Side-chain swaps in a minibinder against a Bradyrhizobium transcriptional regulator

The target, a transcriptional regulator from an unclassified Bradyrhizobium, or possibly one domain of it: LYRHFPTREDLFEAVYRREVEQLSELAEHLRSAKDPALRRARICYDHLAGDLGVQMLDSLRERNLVRQKKQDIELTAEGERFLAKHLQISPDMLSHPRRPVCKACLDWSERRHHLAGTLGAAMMQRFAELKWAARDATPGSRVVNFTRTGEKQFAALFGNGKD

The starting binder, 86 residues long: QSEEELKNKEKLKEAYEKALLYLKLGDPIMFMDYYNEFEQRAQYDFGISDEDFDDFEDLELDEEEEEELDEGIAKQMKKILKKILN

Backbone model:
Amino acid sequence: LYRHFPTREDLFEAVYRREVEQLSELAEHLRSAKDPALRRARICYDHLAGDLGVQMLDSLRERNLVRQKKQDIELTAEGERFLAKHLQISPDMLSHPRRPVCKACLDWSERRHHLAGTLGAAMMQRFAELKWAARDATPGSRVVNFTRTGEKQFAALFGNGKD
Amino acid sequence: QSEEELKNKEKLKEAYEKALLYLKLGDPIMFMDYYNEFEQRAQYDFGISDEDFDDFEDLELDEEEEEELDEGIAKQMKKILKKILN
Repeated sequence: LYRHFPTREDLFEAVYRREVEQLSELAEHLRSAKDPALRRARICYDHLAGDLGVQMLDSLRERNLVRQKKQDIELTAEGERFLAKHLQISPDMLSHPRRPVCKACLDWSERRHHLAGTLGAAMMQRFAELKWAARDATPGSRVVNFTRTGEKQFAALFGNGKD
Repeated sequence: QSEEELKNKEKLKEAYEKALLYLKLGDPIMFMDYYNEFEQRAQYDFGISDEDFDDFEDLELDEEEEEELDEGIAKQMKKILKKILN
């Protein structure tokens, strides 16, 4: 029986499966000790991850603002207009010689994807500039804290219709 | 080497070390975040390709063996890091 990993996603799946199996015997007690703030919103490199990061990408897809085919994500014309109107992100702000505009990044907490690429970074930067969100001040923390205004504005743009 | 390139290498090494730490500690959320950071820094700052990251045929993961998943992941990251630093 061979153990080889043709892709990084295969490696991540193996790590995930192992951690789930190891925690199953302790599951009920230890799950309540996990940090809900970390799972809700955190920084992954330079873009939004966690439940809110996944929600954001899902919303963009459902509204045809991006088009996704596996890990190929492209910004649509409607998406460009949306970003310019609501977040003041224009296409020229997204150019990079080696980094794609949109990239799907696997989010561990839900085995779903959040948005990476220059767009993901630009959106995270705009949330900070608008004072919707900020990285937690605790040294070493990856938690992203949303302000009350940021939660409302984020939900208005990327929520399931709850204003 | 430019000052920016040296800082990028330092951040890459930090992501590498943190990913290994959390892999060893069994914290999958933190491991994955730092691995994703390592990957993205390697690709965007240093031009490492998806193919370079997906090339596991050079690893010493013995397919039927006692070698642990963690050792395979660590060898992959070290191979990438060596390619960038040298």

The binder's second helix lay across the target's Arg42, Cys44, Tyr45, Cys105, Trp108 and Arg142. The following loop and third helix reached target residues from Arg3 to Arg18. All structures and effects described here come from computer prediction, and none was measured. Each round swapped binder residues in the baseline, the best design up to then.

Round 1 combined Glu37Lys and Leu69Trp. Glu37 had touched the target's Tyr45 and formed a salt bridge with its Arg142, while Leu69 lay against target Phe5, Ala14 and Val15. The pair was predicted to be very harmful, and no reliable binding position emerged. Lysine facing arginine may have turned attraction into repulsion, though the bulky tryptophan could also have contributed.

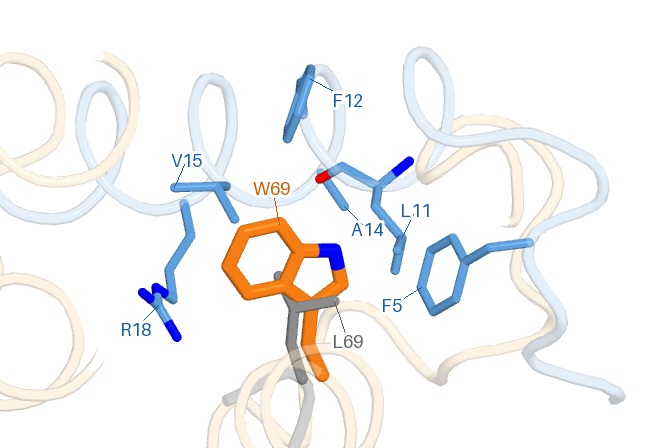
Leu69Trp laid onto the earlier pose near target Phe5, Ala14 and Val15, with the old side chain gray, the new one orange and target residues blue. These views use one predicted model apiece and draw its polar contacts as dashes; the text counts only contacts that most of the models share.

Round 2 tried Arg41Trp and Gly47Trp. Arg41 had rested on the target's Tyr45, and Gly47 grazed its Arg98. The predicted effect was negative, with the binder's placement left uncertain. Two large rings may have been hard to fit, especially where glycine had allowed a flexible loop.

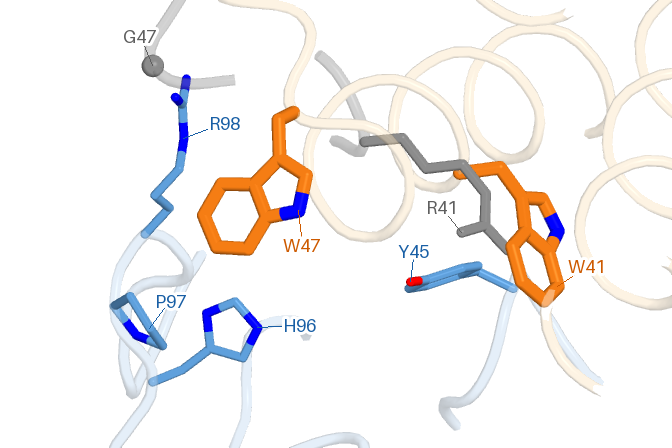
Arg41Trp and Gly47Trp near target Tyr45 and Arg98.

Round 3 brought Asp45Asn and Asp70Phe. Asp45 had brushed the target's Arg98, and Asp70 formed a salt bridge with its Arg18. This design was predicted to bind much more tightly and became the baseline. The binder shifted, placing Phe70 on target Trp108, while Asn45 held no steady contact. Contacts with target Val15 and Glu19 disappeared, and the first helix engaged target Glu25, partly through a salt bridge from Lys18. Burying phenylalanine against tryptophan plausibly favored the new pose, although neither swap was tested alone.

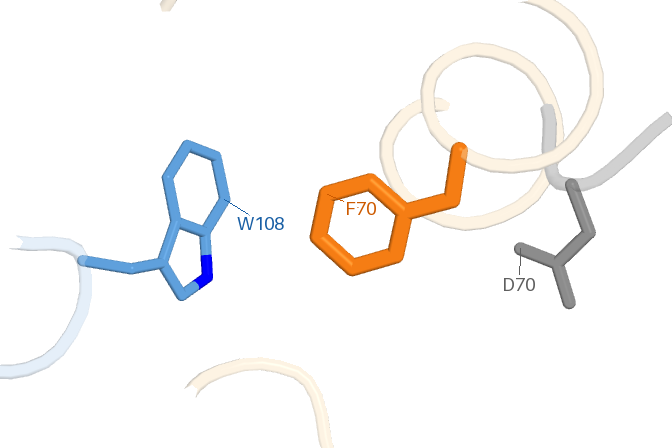
Asp70Phe beside target Trp108, with the old binder laid onto the new pose.

Round 4 made Leu23Lys, Asp50Glu, Asp52Glu and Phe56Ile. Leu23 and Asp52 had no steady partners, Asp50 just reached the target's Lys103, and Phe56 leaned on its Leu106. The set was predicted to be helpful, and all four were carried forward. Glu50 formed a salt bridge with Lys103, Ile56 kept the Leu106 contact, and the other two stayed unengaged. The firmer charge pair may have helped, but the credit cannot be divided.

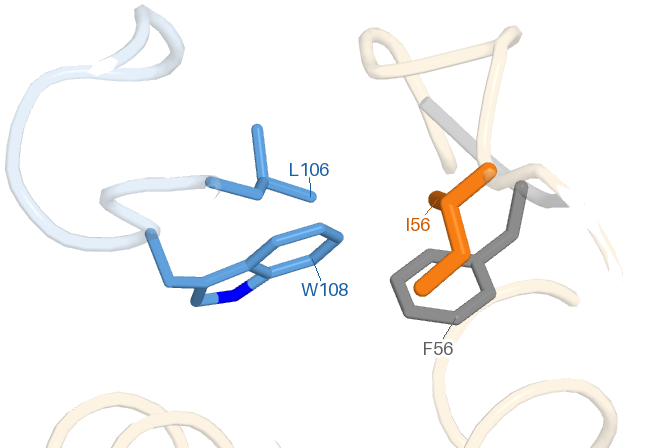
Phe56Ile near target Leu106 and Trp108.

Round 5 tested Lys18His, Glu37Asp, Gln40Asn and Glu50Asp. Lys18 and Glu50 had paired with the target's Glu25 and Lys103, while Glu37 and Gln40 touched its Tyr45. Together the swaps were predicted to be harmless but no improvement, so the baseline stayed. His18 lost its salt bridge, Asp37 gained one with target Arg142, and Asn40 and Asp50 kept their partners. Gains and losses may have cancelled. Evidently the shorter acid at 50 could also reach Lys103.

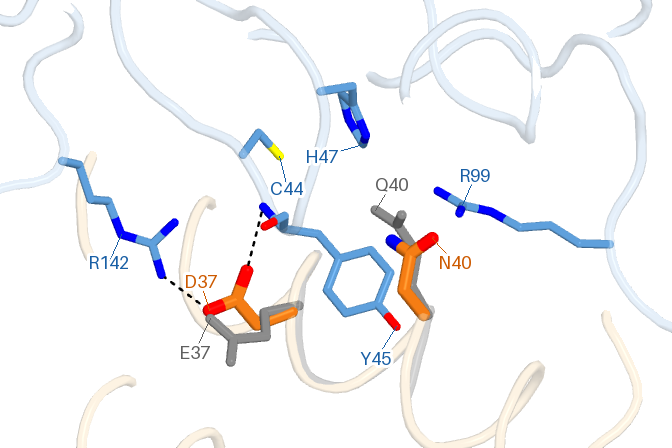
Gln40Asn and Glu37Asp near target Tyr45 and Arg142, with the old binder laid onto the new pose.

Round 6 introduced Leu25Phe, Asn36Tyr, Glu39Gln and Arg41His. On the target, Leu25 had contacted His29, Asn36 touched Cys105 and hydrogen-bonded to the Leu106 backbone, Glu39 skimmed Lys103, and Arg41 met Tyr45. Weaker binding was predicted. Phe25 and Tyr36 touched more of the target, and His41 stayed on Tyr45, but the binder's Pro28 left target Trp108 and its Asp33 left target Cys44. The larger rings may have nudged their neighbors out of place.

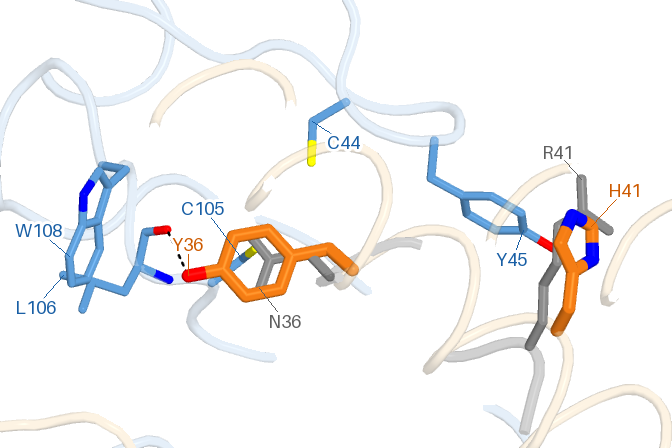
Asn36Tyr and Arg41His near target Tyr45, Cys105 and Leu106.

Round 7 changed the second helix with Ile29His, Met32Val, Glu37Phe and Arg41Tyr. Ile29 had touched the target's Ser109, Met32 its Trp108, and the other two its Tyr45. The predicted effect was strongly negative, and the model could not place the binder with confidence. Shortening Met32 and removing the acid at 37 were both plausible causes.

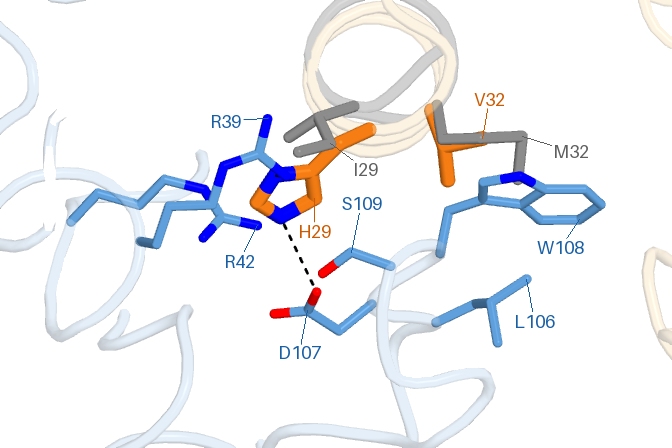
Ile29His and Met32Val near target Trp108 and Ser109.

Round 8 comprised Pro28Arg, Tyr34His, Arg41Glu and Phe70Ile. Pro28 and Phe70 had sat against the target's Trp108, Tyr34 lay on and hydrogen-bonded to its Arg142, and Arg41 touched its Tyr45. The variant was predicted to bind far more weakly. His34 kept the hydrogen bond and Glu41 added one to Tyr45, but Arg28 hardly reached Trp108 and Ile70 let go. Uncovering that tryptophan probably cost more than the polar contacts returned.

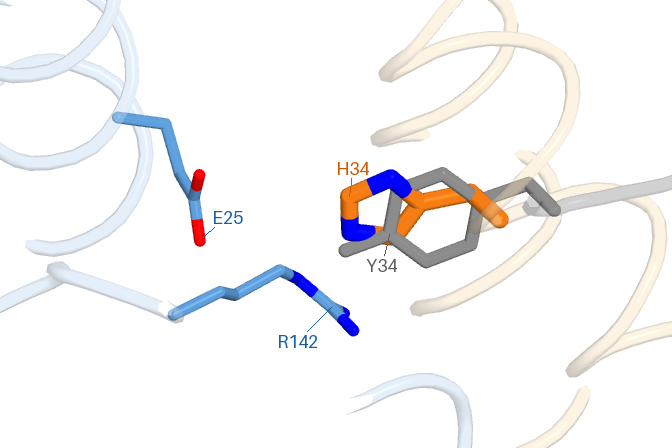
Tyr34His near target Glu25 and Arg142.

Round 9 tried Met30Thr, Glu37Val, Ile56Tyr and Glu66Ile. The old residues had contacted the target's Arg142, Tyr45, Leu106 and Trp108, respectively, Glu66 with a hydrogen bond. These swaps were predicted to be very harmful. The pose moved, Tyr56 only grazed Leu106, and although Thr30 hydrogen-bonded to Arg142, the binder's Tyr34 lost hold of it. Ile66 still touched Trp108, but its side chain could not hydrogen-bond. Several small losses may have added up.

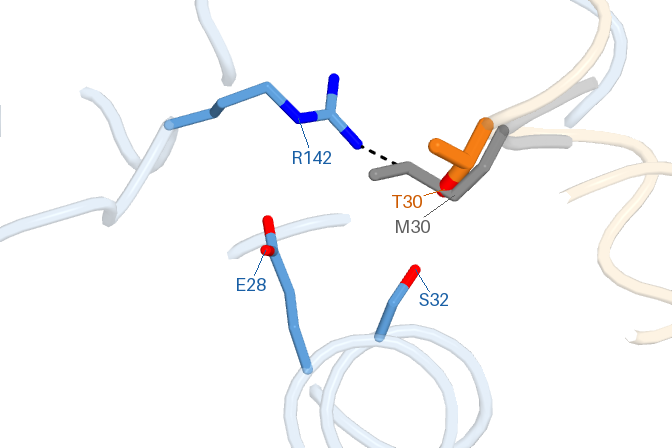
Met30Thr near target Glu28, Ser32 and Arg142.

Round 10 made Asp27Ser, Asn36Leu, Glu50Leu and Glu66Phe. Asp27 had hydrogen-bonded to the target's His29 and Ser32, Asn36 to its Leu106 backbone and Glu66 to its Trp108, while Glu50 paired with its Lys103. Binding was predicted to weaken sharply, and no dependable pose remained. Stripping so many polar links probably removed what held the binder in register.

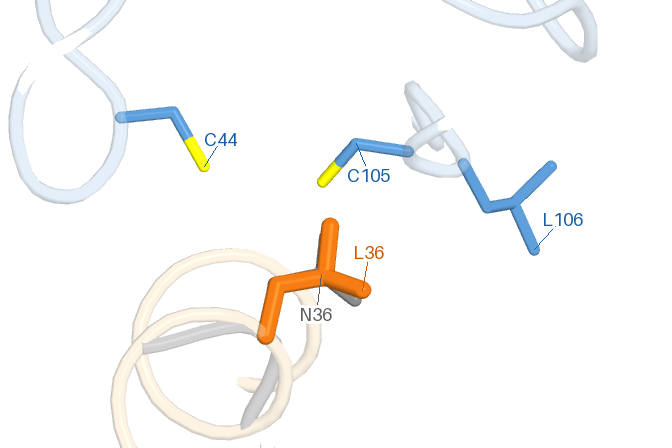
Asn36Leu laid onto the earlier pose near target Cys44, Cys105 and Leu106.

Round 11 paired Met32Phe with Tyr34Val. Met32 had rested on the target's Trp108, and Tyr34 held its Arg142. The predicted effect was negative. Phe32 touched both Trp108 and target Leu106, but Val34 had no lasting contact. Valine offers arginine neither a ring nor a hydroxyl, which made it the likelier cause.

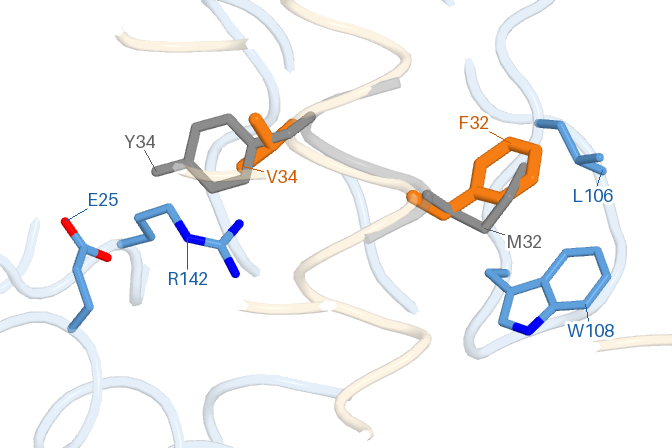
Met32Phe and Tyr34Val near target Leu106, Trp108 and Arg142.

Round 12 combined Ile56Phe and Leu59Glu. Both old residues had touched the target's Leu106, and Leu59 also lay along its Arg111. This pair was predicted to be harmful. Phe56 stayed on Leu106, whereas Glu59 left it and formed no salt bridge with Arg111. Position 59 seemed to need hydrophobic contact despite the nearby positive charge.

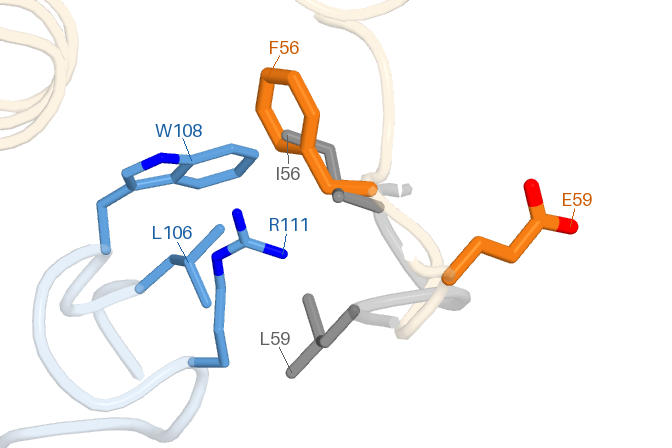
Leu59Glu and Ile56Phe near target Leu106, Trp108 and Arg111.

Round 13 tested Asp33Gln and Arg41Thr. Asp33 had touched the target's Cys44 and formed a salt bridge with its Arg42, and Arg41 lay on its Tyr45. Much weaker binding was predicted, without a convincing pose. Neutral glutamine could not preserve the salt bridge, and threonine may have been too short for Tyr45.

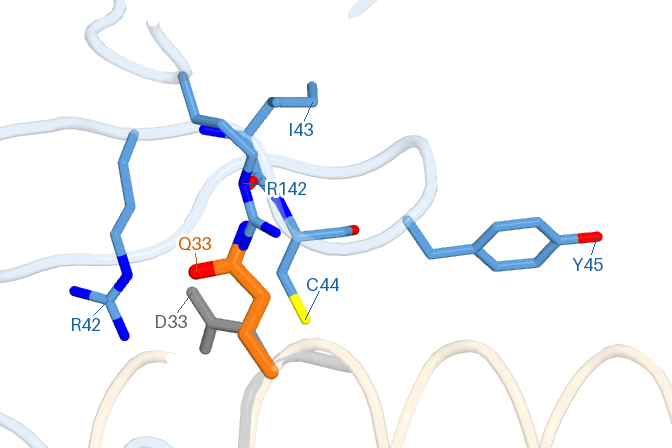
Asp33Gln laid onto the earlier pose near target Arg42 and Cys44.

Round 14 brought Asp33Glu, Glu37Met, Leu59Tyr and Leu69Pro. On the target, Asp33 had met Arg42 and Cys44, Glu37 met Tyr45, Leu59 met Leu106 and Arg111, and Leu69 met Trp108. The predicted effect was severely negative, leaving the binder's position unresolved. Proline could have disrupted the third helix, so this round said little about whether glutamate fits at 33.

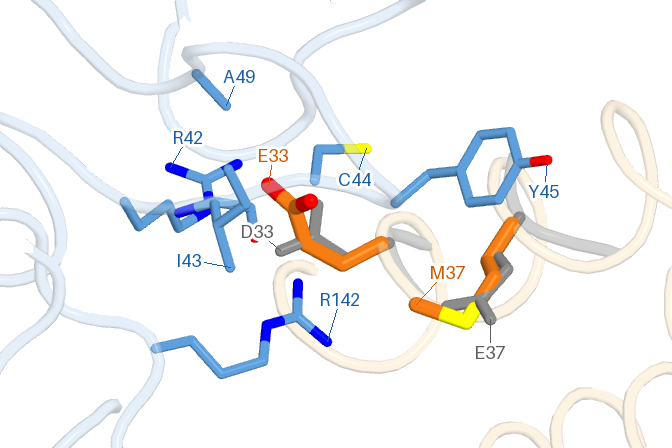
Asp33Glu and Glu37Met laid onto the earlier pose near target Arg42, Tyr45 and Arg142.

Round 15 made Glu50Asp and Phe70Asp. Glu50 had paired with the target's Lys103, and Phe70 covered its Trp108. The design was predicted to bind more weakly. Asp50 kept the salt bridge, but Asp70 found no partner, and the binder's Glu66 lost its hydrogen bond to Trp108. Since Asp50 had been tolerated in round 5, losing the phenylalanine was the likelier reason.

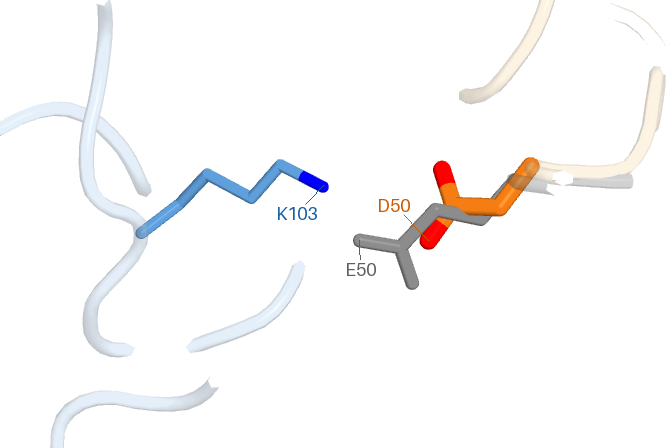
Glu50Asp beside target Lys103.

Round 16 introduced Leu25Ala, Met30Asp, Asp33Gln and Gly47Glu. The old residues had touched the target's His29, Arg142, Arg42 and, faintly, Arg98, respectively. The combination was predicted to be highly harmful, and no trustworthy pose was found. As in round 13, the charge at 33 was gone, though smaller side chains at 25 and 30 could also have mattered.

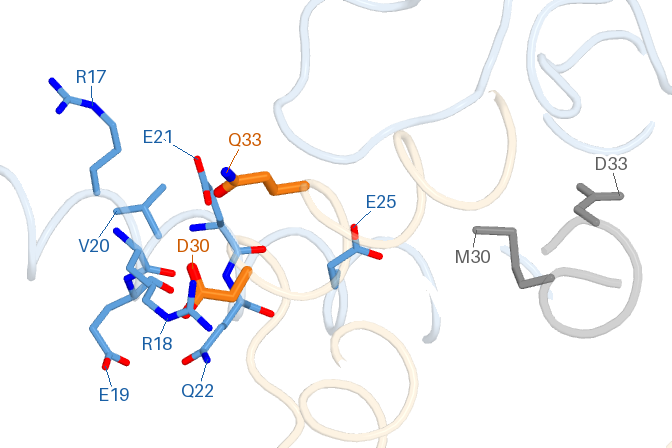
Asp33Gln and Met30Asp laid onto the earlier pose, with target residues Arg17 to Gln22 and Glu25 drawn.

Round 17 tried Asn45Leu and Gly47Ser, at positions that had only brushed the target's Arg98. The predicted effect was strongly negative, with no settled placement. Such faint contacts did not explain it. Asparagine and glycine may have supported the turn out of the second helix.

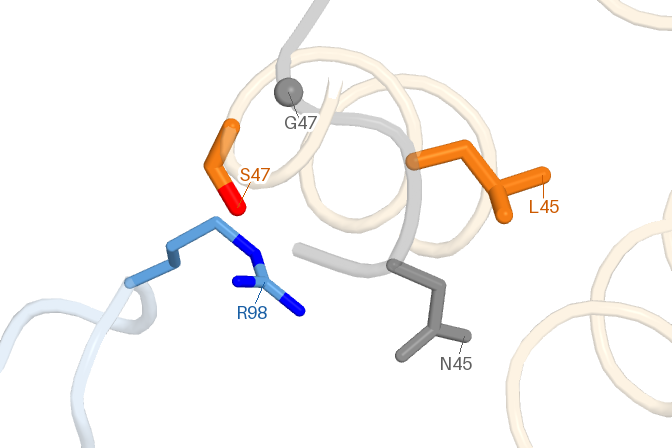
Gly47Ser and Asn45Leu laid onto the earlier pose near target Arg98.

Round 18 combined Glu37Ile and Leu69Ile. Glu37 had touched the target's Tyr45, and Leu69 its Trp108. Binding was predicted to be much weaker. Ile37 stayed on Tyr45, but Ile69 lost Trp108, and the binder's Tyr34 and Asp33 came away from target Arg142 and Cys44. Isoleucine branches close to the backbone, which may have altered the fit of both helices.

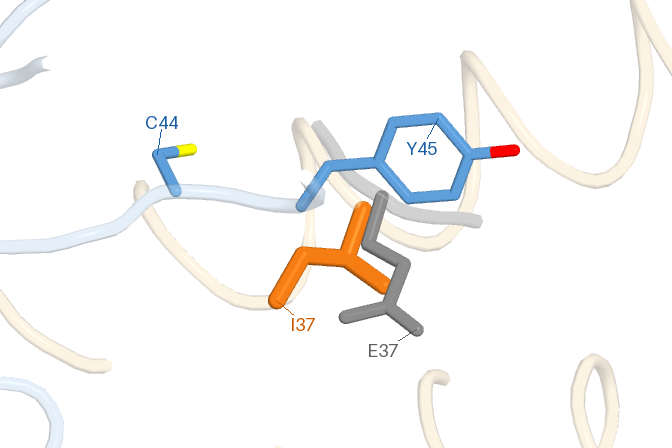
Glu37Ile near target Cys44 and Tyr45.

The best design overall came from round 4 and was predicted to bind much more tightly than the start, with a confidently modelled interface. It carried Leu23Lys, Asp45Asn, Asp50Glu, Asp52Glu, Phe56Ile and Asp70Phe.

Its sequence: QSEEELKNKEKLKEAYEKALLYKKLGDPIMFMDYYNEFEQRAQYNFGISEEEFDDIEDLELDEEEEEELFEGIAKQMKKILKKILN

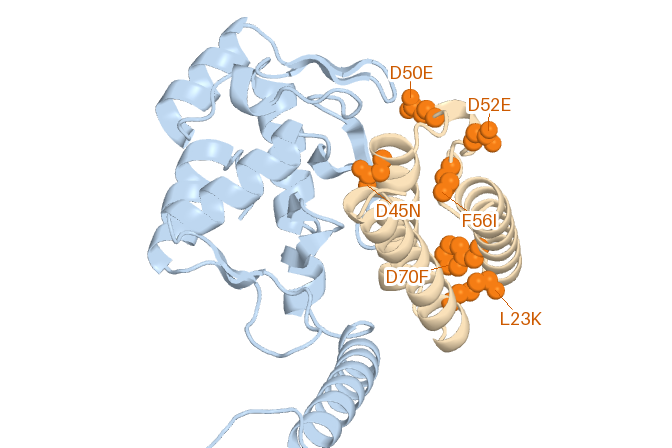
The final complex, with the target pale blue, the binder pale orange and side chains that differ from the start as orange spheres.

Because swaps always came in groups, lessons about single positions remain inferences. The predictions favored surrounding the target's Trp108 with the binder's Pro28, Met32, Leu69 and aromatic Phe70, plus a hydrogen bond from Glu66. Hydrophobic side chains at binder positions 56 and 59 suited the target's neighboring Leu106.

Elsewhere the predictions favored polar partners: Asp33 for target Arg42, either acid at 50 for target Lys103, Tyr34 for target Arg142, Asp27 for target His29 and Ser32, and Asn36 for the target's Leu106 backbone. Along target Tyr45, the best design kept Glu37, Gln40, Arg41 and Tyr44, and aspartate was the only replacement at 37 seen without a predicted loss.

The changes to avoid, by these predictions, were removing the acids at 33 and 37, replacing Arg41 or Gly47, exchanging hydrogen-bonding side chains for greasy ones, and thinning the cover over the target's Trp108.